# Designing a minibinder for ATP synthase subunit delta

The target is subunit delta of ATP synthase, the enzyme that makes ATP. The site on it combines helices and loops, with hydrophobic side chains lying among charged ones.

Target sequence: MNKNNLIGNYTIALFNNAMVDNIQDKVFEEITSINSIITDNVDIREFLFSPIVNKNDKIKAINSLAKNTKINTIVYNFLLLLIKNFRMTILSDIISVFNKLLCESKNIKIVQVISANKLKPKEQEWIKSHIEKELNQKTEILFDIDSNIIGGIVIKYDSMLQDYSIKGSLDKITKVLKKVNINT

Starting minibinder, 69 residues: SLEAIIRVLRRHSDIDEEDIEEVARLLRDEGYIDRDSEEELIAEFRRYRRLRRIILDDDFFDRFLRRFN

Structure prediction before any mutation:
Amino acid sequence: MNKNNLIGNYTIALFNNAMVDNIQDKVFEEITSINSIITDNVDIREFLFSPIVNKNDKIKAINSLAKNTKINTIVYNFLLLLIKNFRMTILSDIISVFNKLLCESKNIKIVQVISANKLKPKEQEWIKSHIEKELNQKTEILFDIDSNIIGGIVIKYDSMLQDYSIKGSLDKITKVLKKVNINT
Amino acid sequence: SLEAIIRVLRRHSDIDEEDIEEVARLLRDEGYIDRDSEEELIAEFRRYRRLRRIILDDDFFDRFLRRFN
Repeated sequence: MNKNNLIGNYTIALFNNAMVDNIQDKVFEEITSINSIITDNVDIREFLFSPIVNKNDKIKAINSLAKNTKINTIVYNFLLLLIKNFRMTILSDIISVFNKLLCESKNIKIVQVISANKLKPKEQEWIKSHIEKELNQKTEILFDIDSNIIGGIVIKYDSMLQDYSIKGSLDKITKVLKKVNINT
Repeated sequence: SLEAIIRVLRRHSDIDEEDIEEVARLLRDEGYIDRDSEEELIAEFRRYRRLRRIILDDDFFDRFLRRFN
């Protein structure tokens, strides 16, 4: 089975179960928190992801984690399903797709903003406000850093790319100069 | 590959951790793994036993999660 289809199938099943009780937001918050706990500690991550660790011991770890975080039964049962099928390693990918479904259900556009340097909170707010006015839509913005763009920002959503970076401007100028040389 | 053998072992048999040295030797004797893979498998299970004592301690997650407060 294709990995993307596998991730999609698990995610749709979880999302549909959450929709029955209208707890999609709660489920997202809980699985994100659990994933953060797992990935922030190398021993927890190794124990839950490694094929060496038997299934019953993984279940015991999840039981203890669930007790201490008081997660919803839907999330608990989903984690057990992943353990049973040796799929714990795709949890981060499932969360990403779940967020896409959640945002779509709320008419929220997911937008990636790439900057050369860390943006200050006021800069992030200005960018969000500008993008929301342009799209006439609420957004969830994923801010990433890539020093290779030199300066400015790159905005990506829905397979579209708006390149306001210095690197992008230099690339455009280079292409124009190449076209002029070809014509001469 | 060693990972594929481990996954088969976990899916088709409930092998006790105390028996892993015997299982690893049998796998080598049958030609499924070489000596280096046998040693690696034994080392991985010993690491697992150490983690098991840490992670499955009754108070581990209580202590761990308190540090995030």

All structures and binding effects here come from computation, not measurement. Each mutant makes replacements in the baseline, the best binder design so far.

## I42→E/D62→E

Q: Is it correct that I42→E/D62→E outperforms the starting design?

A: Yes, it is predicted to bind better and becomes the baseline. Position 42 in helix 3 has no steady target contact, and position 62 in helix 4 still only grazes target N68. Binder R10 and R11 gain hydrogen bonds to the backbones of target P51 and N85, suggesting an indirect benefit.

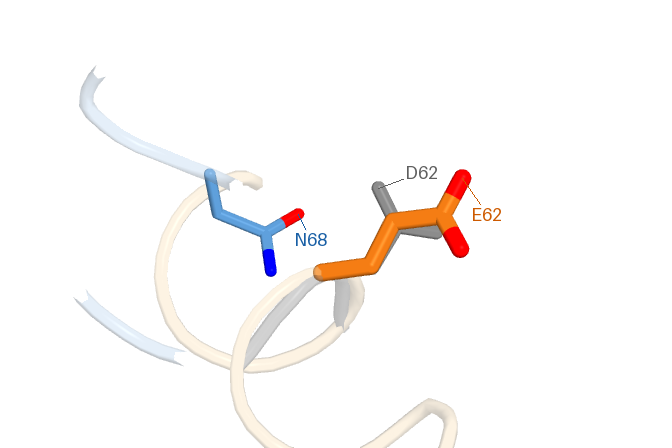
D62→E beside target N68, with the old side chain gray, the new one orange and target residues blue. Only one of the repeated predictions is pictured each time, with dashes for its possible hydrogen bonds; the discussion ignores those that don't recur across predictions.

## Y48→R/F68→W

Q: Would Y48→R/F68→W bind less well than the baseline?

A: Yes, weaker binding is predicted. In helix 3, R48 gains a salt bridge to target E46 but gives up tyrosine's packing against target F47 and hydrogen bonds to N54 and D57. In helix 4, W68 trades target D40 for S36. Either replacement could be responsible.

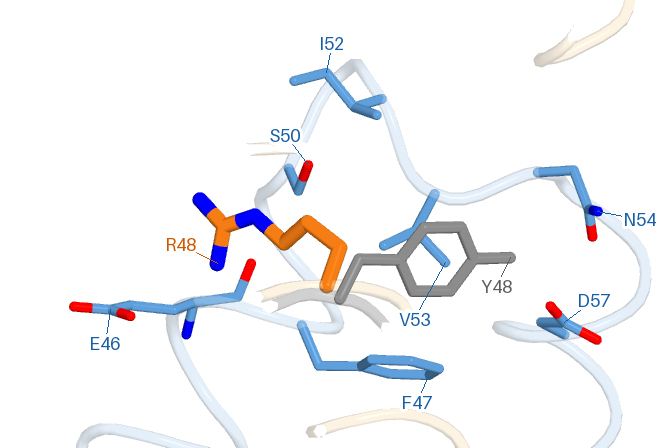
Y48→R with target E46, F47, N54 and D57.

## R10→L/E62→D

Q: Would R10→L/E62→D be preferred over the baseline?

A: No, the baseline is predicted to bind far better. In helix 1, L10 rests against target P51 and I52 but cannot supply arginine's hydrogen bonds to their backbones, a plausible cost. Position 62 still skims target N68, though its effect is not isolated.

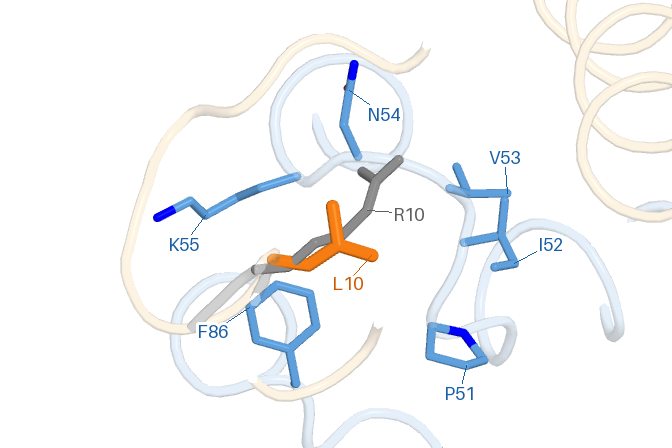
R10→L with target P51, I52, N54 and F86.

## L41→A/I55→A

Q: Would dropping L41→A/I55→A mean missing a better binder?

A: No, predicted binding declines sharply. Both helix 3 side chains shrink: position 41 loses its faint contact with target I52, and position 55 keeps target F47 but loses D43 and I44. The binder shifts, perhaps for lack of hydrophobic support.

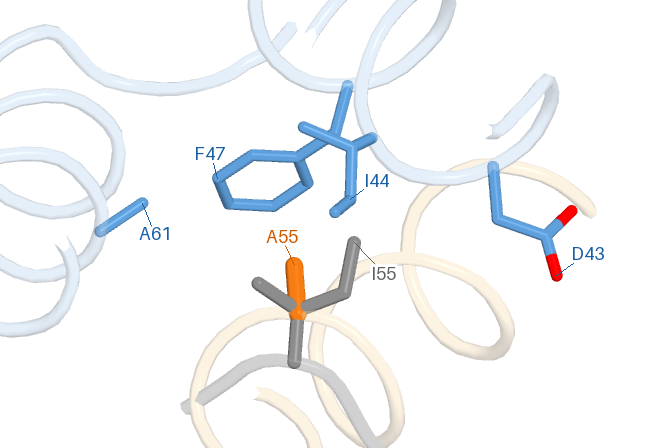
I55→A with target D43, I44, F47 and A61.

## R52→K/F64→Y

Q: Is R52→K/F64→Y likely to reinforce the interaction?

A: No, predicted binding is about the same, so the baseline stays. In helix 3, K52 preserves the positive charge and the salt bridge to target D57. In helix 4, Y64 keeps an aromatic ring against target I37, N41 and I44.

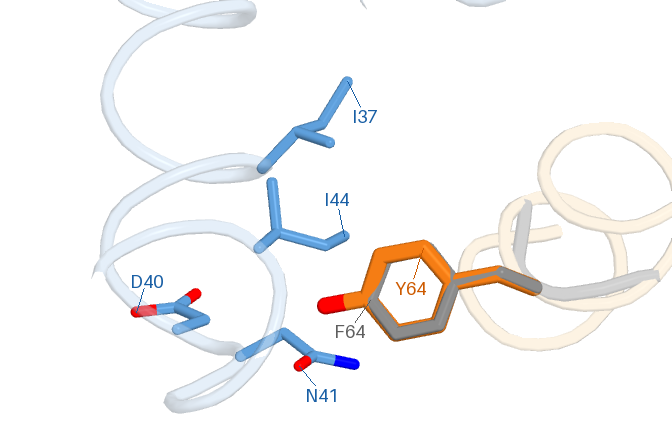
F64→Y with target I37, D40, N41 and I44.

## R47→N

Q: Is it correct that R47→N outperforms the baseline?

A: No, computed binding is on par, and the baseline stays. This helix 3 position exchanges salt bridges to target D43 and E46 for a hydrogen bond to E46. Binder R50 picks up the bridge to D43, which may compensate.

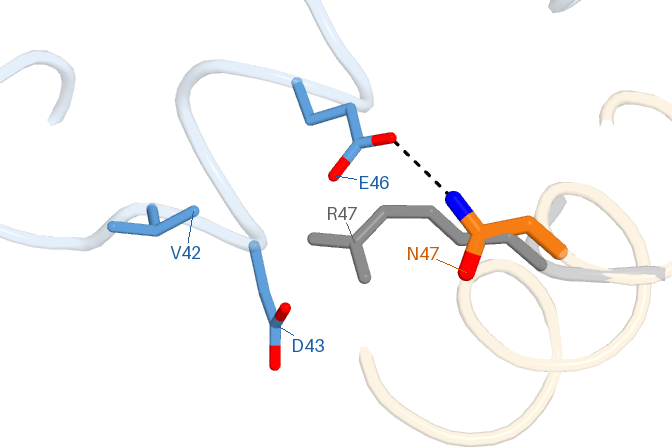
R47→N with target V42, D43 and E46.

## F45→W

Q: Would F45→W bind less well than the baseline?

A: Yes, it is expected to bind less well. Both rings meet target I52 from helix 3, but binder R10 loses target F86 and binder R11 loses its hydrogen bond to target N85. The bulkier ring may disturb helix 1.

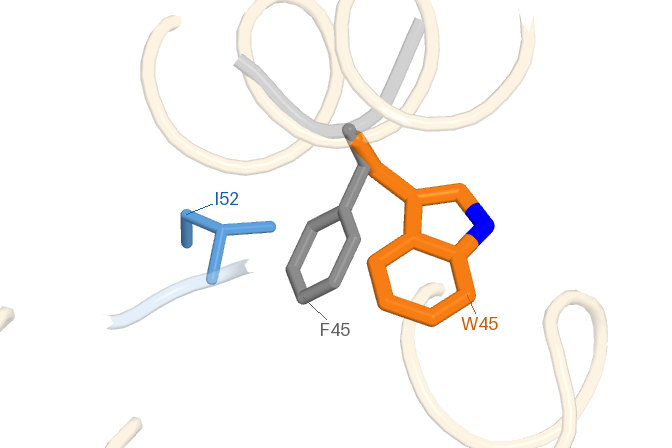
F45→W beside target I52.

## F45→W/R52→N

Q: Would F45→W/R52→N be preferred for engaging the target?

A: No, predicted binding is far worse. The mutant cannot be placed reliably, so its contacts are unknown. Since F45→W alone costs less, neutral N52 probably adds harm by removing the salt bridge to target D57.

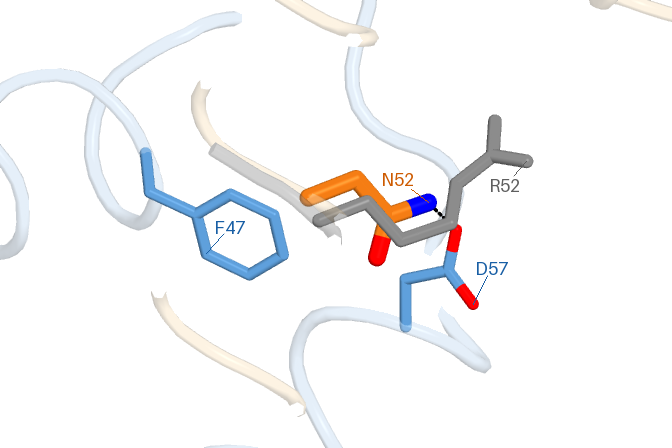
R52→N with target F47 and D57.

## E44→K/D57→E

Q: I'm tempted to drop E44→K/D57→E. Would I miss a better binder?

A: Yes, it is predicted to bind better and becomes the baseline. Binder position 44 in helix 3 still meets target I52, while binder loop position 57 still has no steady contact. Lysine may suit the nearby acidic target E46, and binder R10 gains a hydrogen bond to target N54, but neither replacement is tested alone.

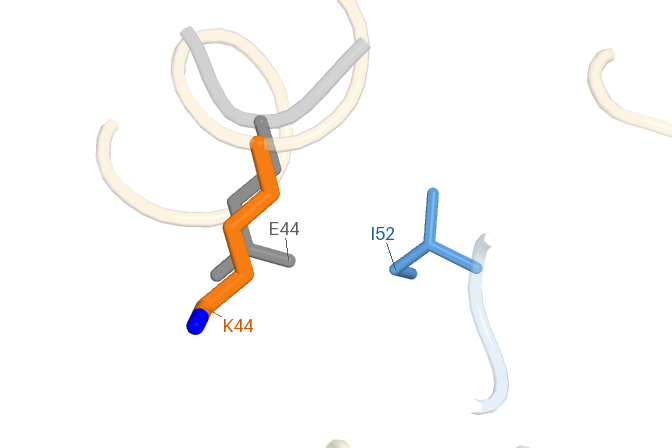
E44→K beside target I52.

## E42→V/R53→E

Q: Is E42→V/R53→E likely to reinforce the interaction?

A: No, it is predicted to undermine it. Neither helix 3 position steadily touches the target before or after, so their contacts offer no explanation. Elsewhere, binder R7 loses its hold on target F49 and F86.

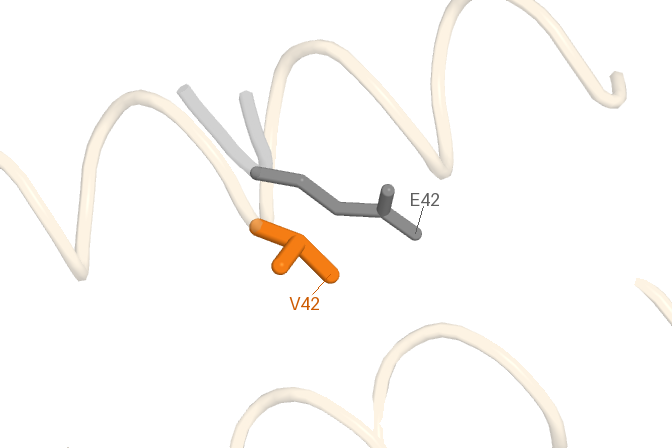
E42→V, with no target residue close enough to draw.

## R7→I/L65→Q

Q: Is it correct that R7→I/L65→Q outperforms the baseline?

A: No, it is predicted to underperform. In helix 1, I7 keeps target P51 but loses F86 and the hydrogen bond to the F49 backbone. In helix 4, polar Q65 loses leucine's hydrophobic contact with target I37. Either loss could matter.

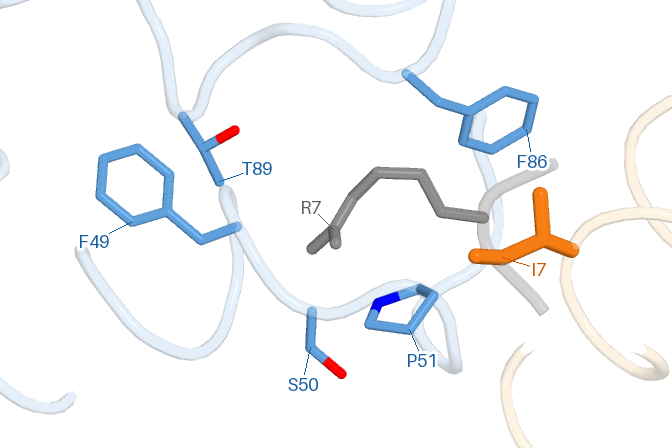
R7→I with target F49, P51 and F86.

## R10→H

Q: Would R10→H bind less well than the baseline?

A: Yes, modelled binding is weaker. H10 keeps the hydrogen bond to the target P51 backbone but loses the one to N54, and binder R7 and R11 also lose hydrogen bonds. Arginine's reach and charge, which leucine also lacks, may help here.

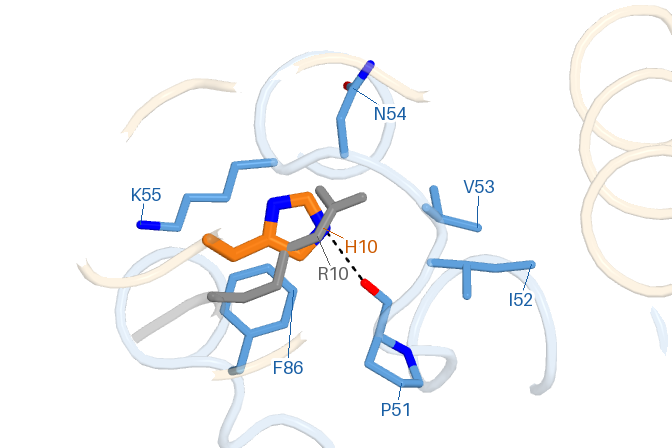
R10→H with target P51, N54 and F86.

## L56→D/L65→Y

Q: Would L56→D/L65→Y be preferred over the baseline?

A: No, predicted binding is far worse, with no dependable placement. In helix 3, L56 nestles against target F47, D57, K60 and A61. Aspartate there would probably sacrifice hydrophobic packing and repel target D57, though the larger binder Y65 may contribute.

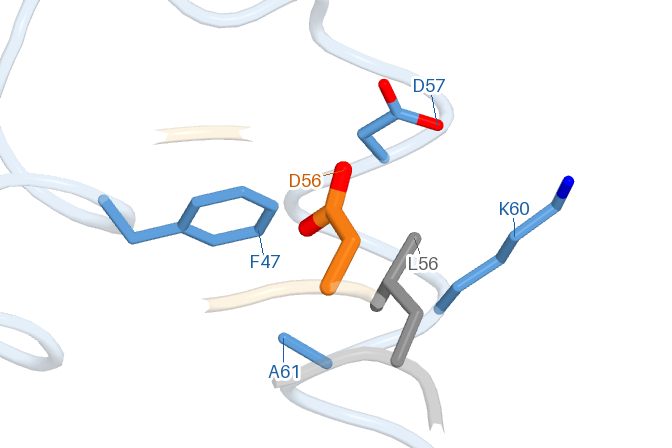
L56→D laid onto the earlier design's pose, with target F47, D57, K60 and A61.

## F64→Y

Q: Would dropping F64→Y mean missing a better binder?

A: Yes, predicted binding improves, making this the baseline. Y64 retains target I37, N41 and I44, so local contacts do not explain the gain. Elsewhere, helix 1 loses contacts, while binder D14, I15 and D19 engage target N54, I52 and K55, respectively. The earlier tie involves R52→K and a different baseline, so context may matter.

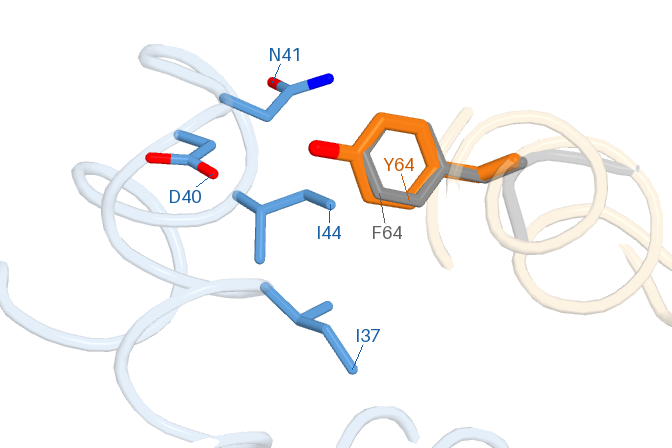
F64→Y with target I37, D40, N41 and I44.

## D16→N/R47→H

Q: Is D16→N/R47→H likely to reinforce the interaction?

A: No, it is expected to weaken it. Loop position 16 stops grazing target N54, and H47 hydrogen-bonds to target E46 without either salt bridge. The new contacts of binder D14, I15 and D19 also vanish. Since R47→N is tolerated earlier, arginine's lost bridges may not be the whole cause.

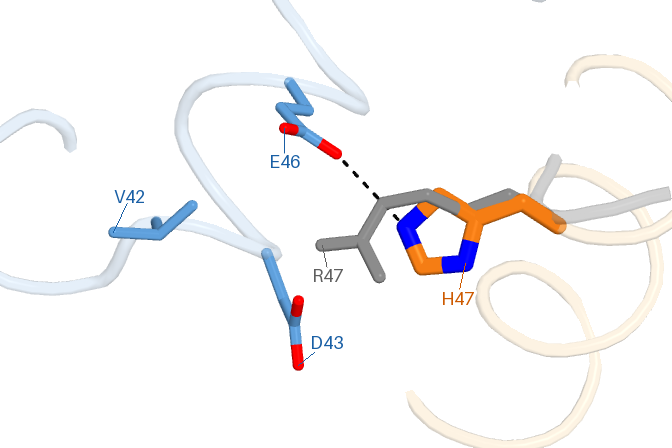
R47→H with target V42, D43 and E46.

## E30→K/F61→I

Q: Is it correct that E30→K/F61→I outperforms the baseline?

A: No, computed binding is worse. Position 30 in helix 2 loses a glancing contact with target P51. In helix 4, I61 keeps target S64 and L65 but no longer reaches target I44 and A61. The smaller side chain may underfill this patch, though its effect is not isolated.

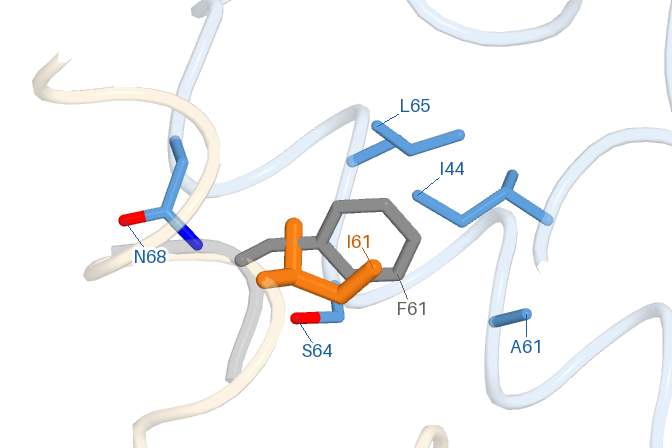
F61→I with target I44, A61, S64 and L65.

## What this target wants

The best design carries I42→E/E44→K/D57→E/D62→E/F64→Y. It is predicted to bind far better than the start, with a confidently modelled interface.

Final sequence: SLEAIIRVLRRHSDIDEEDIEEVARLLRDEGYIDRDSEEELEAKFRRYRRLRRIILEDDFFERYLRRFN

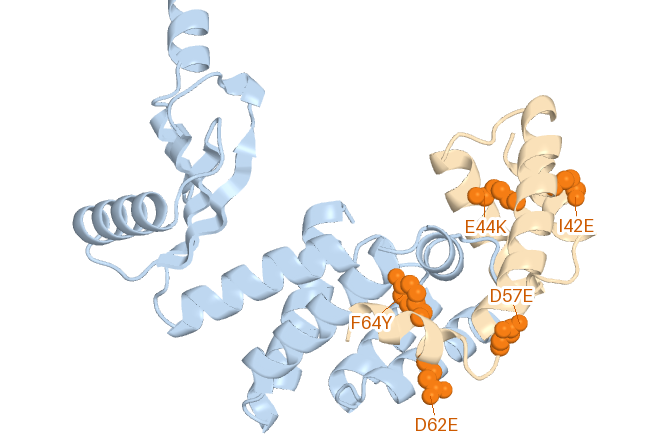
The final complex, with the target pale blue, the binder pale orange and side chains that differ from the start as orange spheres.

The predictions favor a broad hydrophobic face. Binder Y48, L51, I55 and L56 surround target F47, while binder F60, F61, Y64, L65 and F68 cover the patch around target I37 and I44. In the final model, binder I15, V23, L26, L27 and F45 cover target P51, I52 and F86, with helix 2 taking over from helix 1.

They also favor matched polar partners: tyrosine at binder position 48 for hydrogen bonds to target N54 and D57, a positive residue at binder 52 for target D57, and an acid at binder 19 for target K55. Binder R47 pairs with target D43 and E46, though asparagine is tolerated on an earlier baseline.

The predictions disfavor tryptophan at binder 45 and, while helix 1 engages the target, replacing R10. Less certainly, because these replacements come in pairs, they argue against shrinking binder I55 or F61, putting charge at 48 or 56, neutralizing 52, and replacing R7 or L65.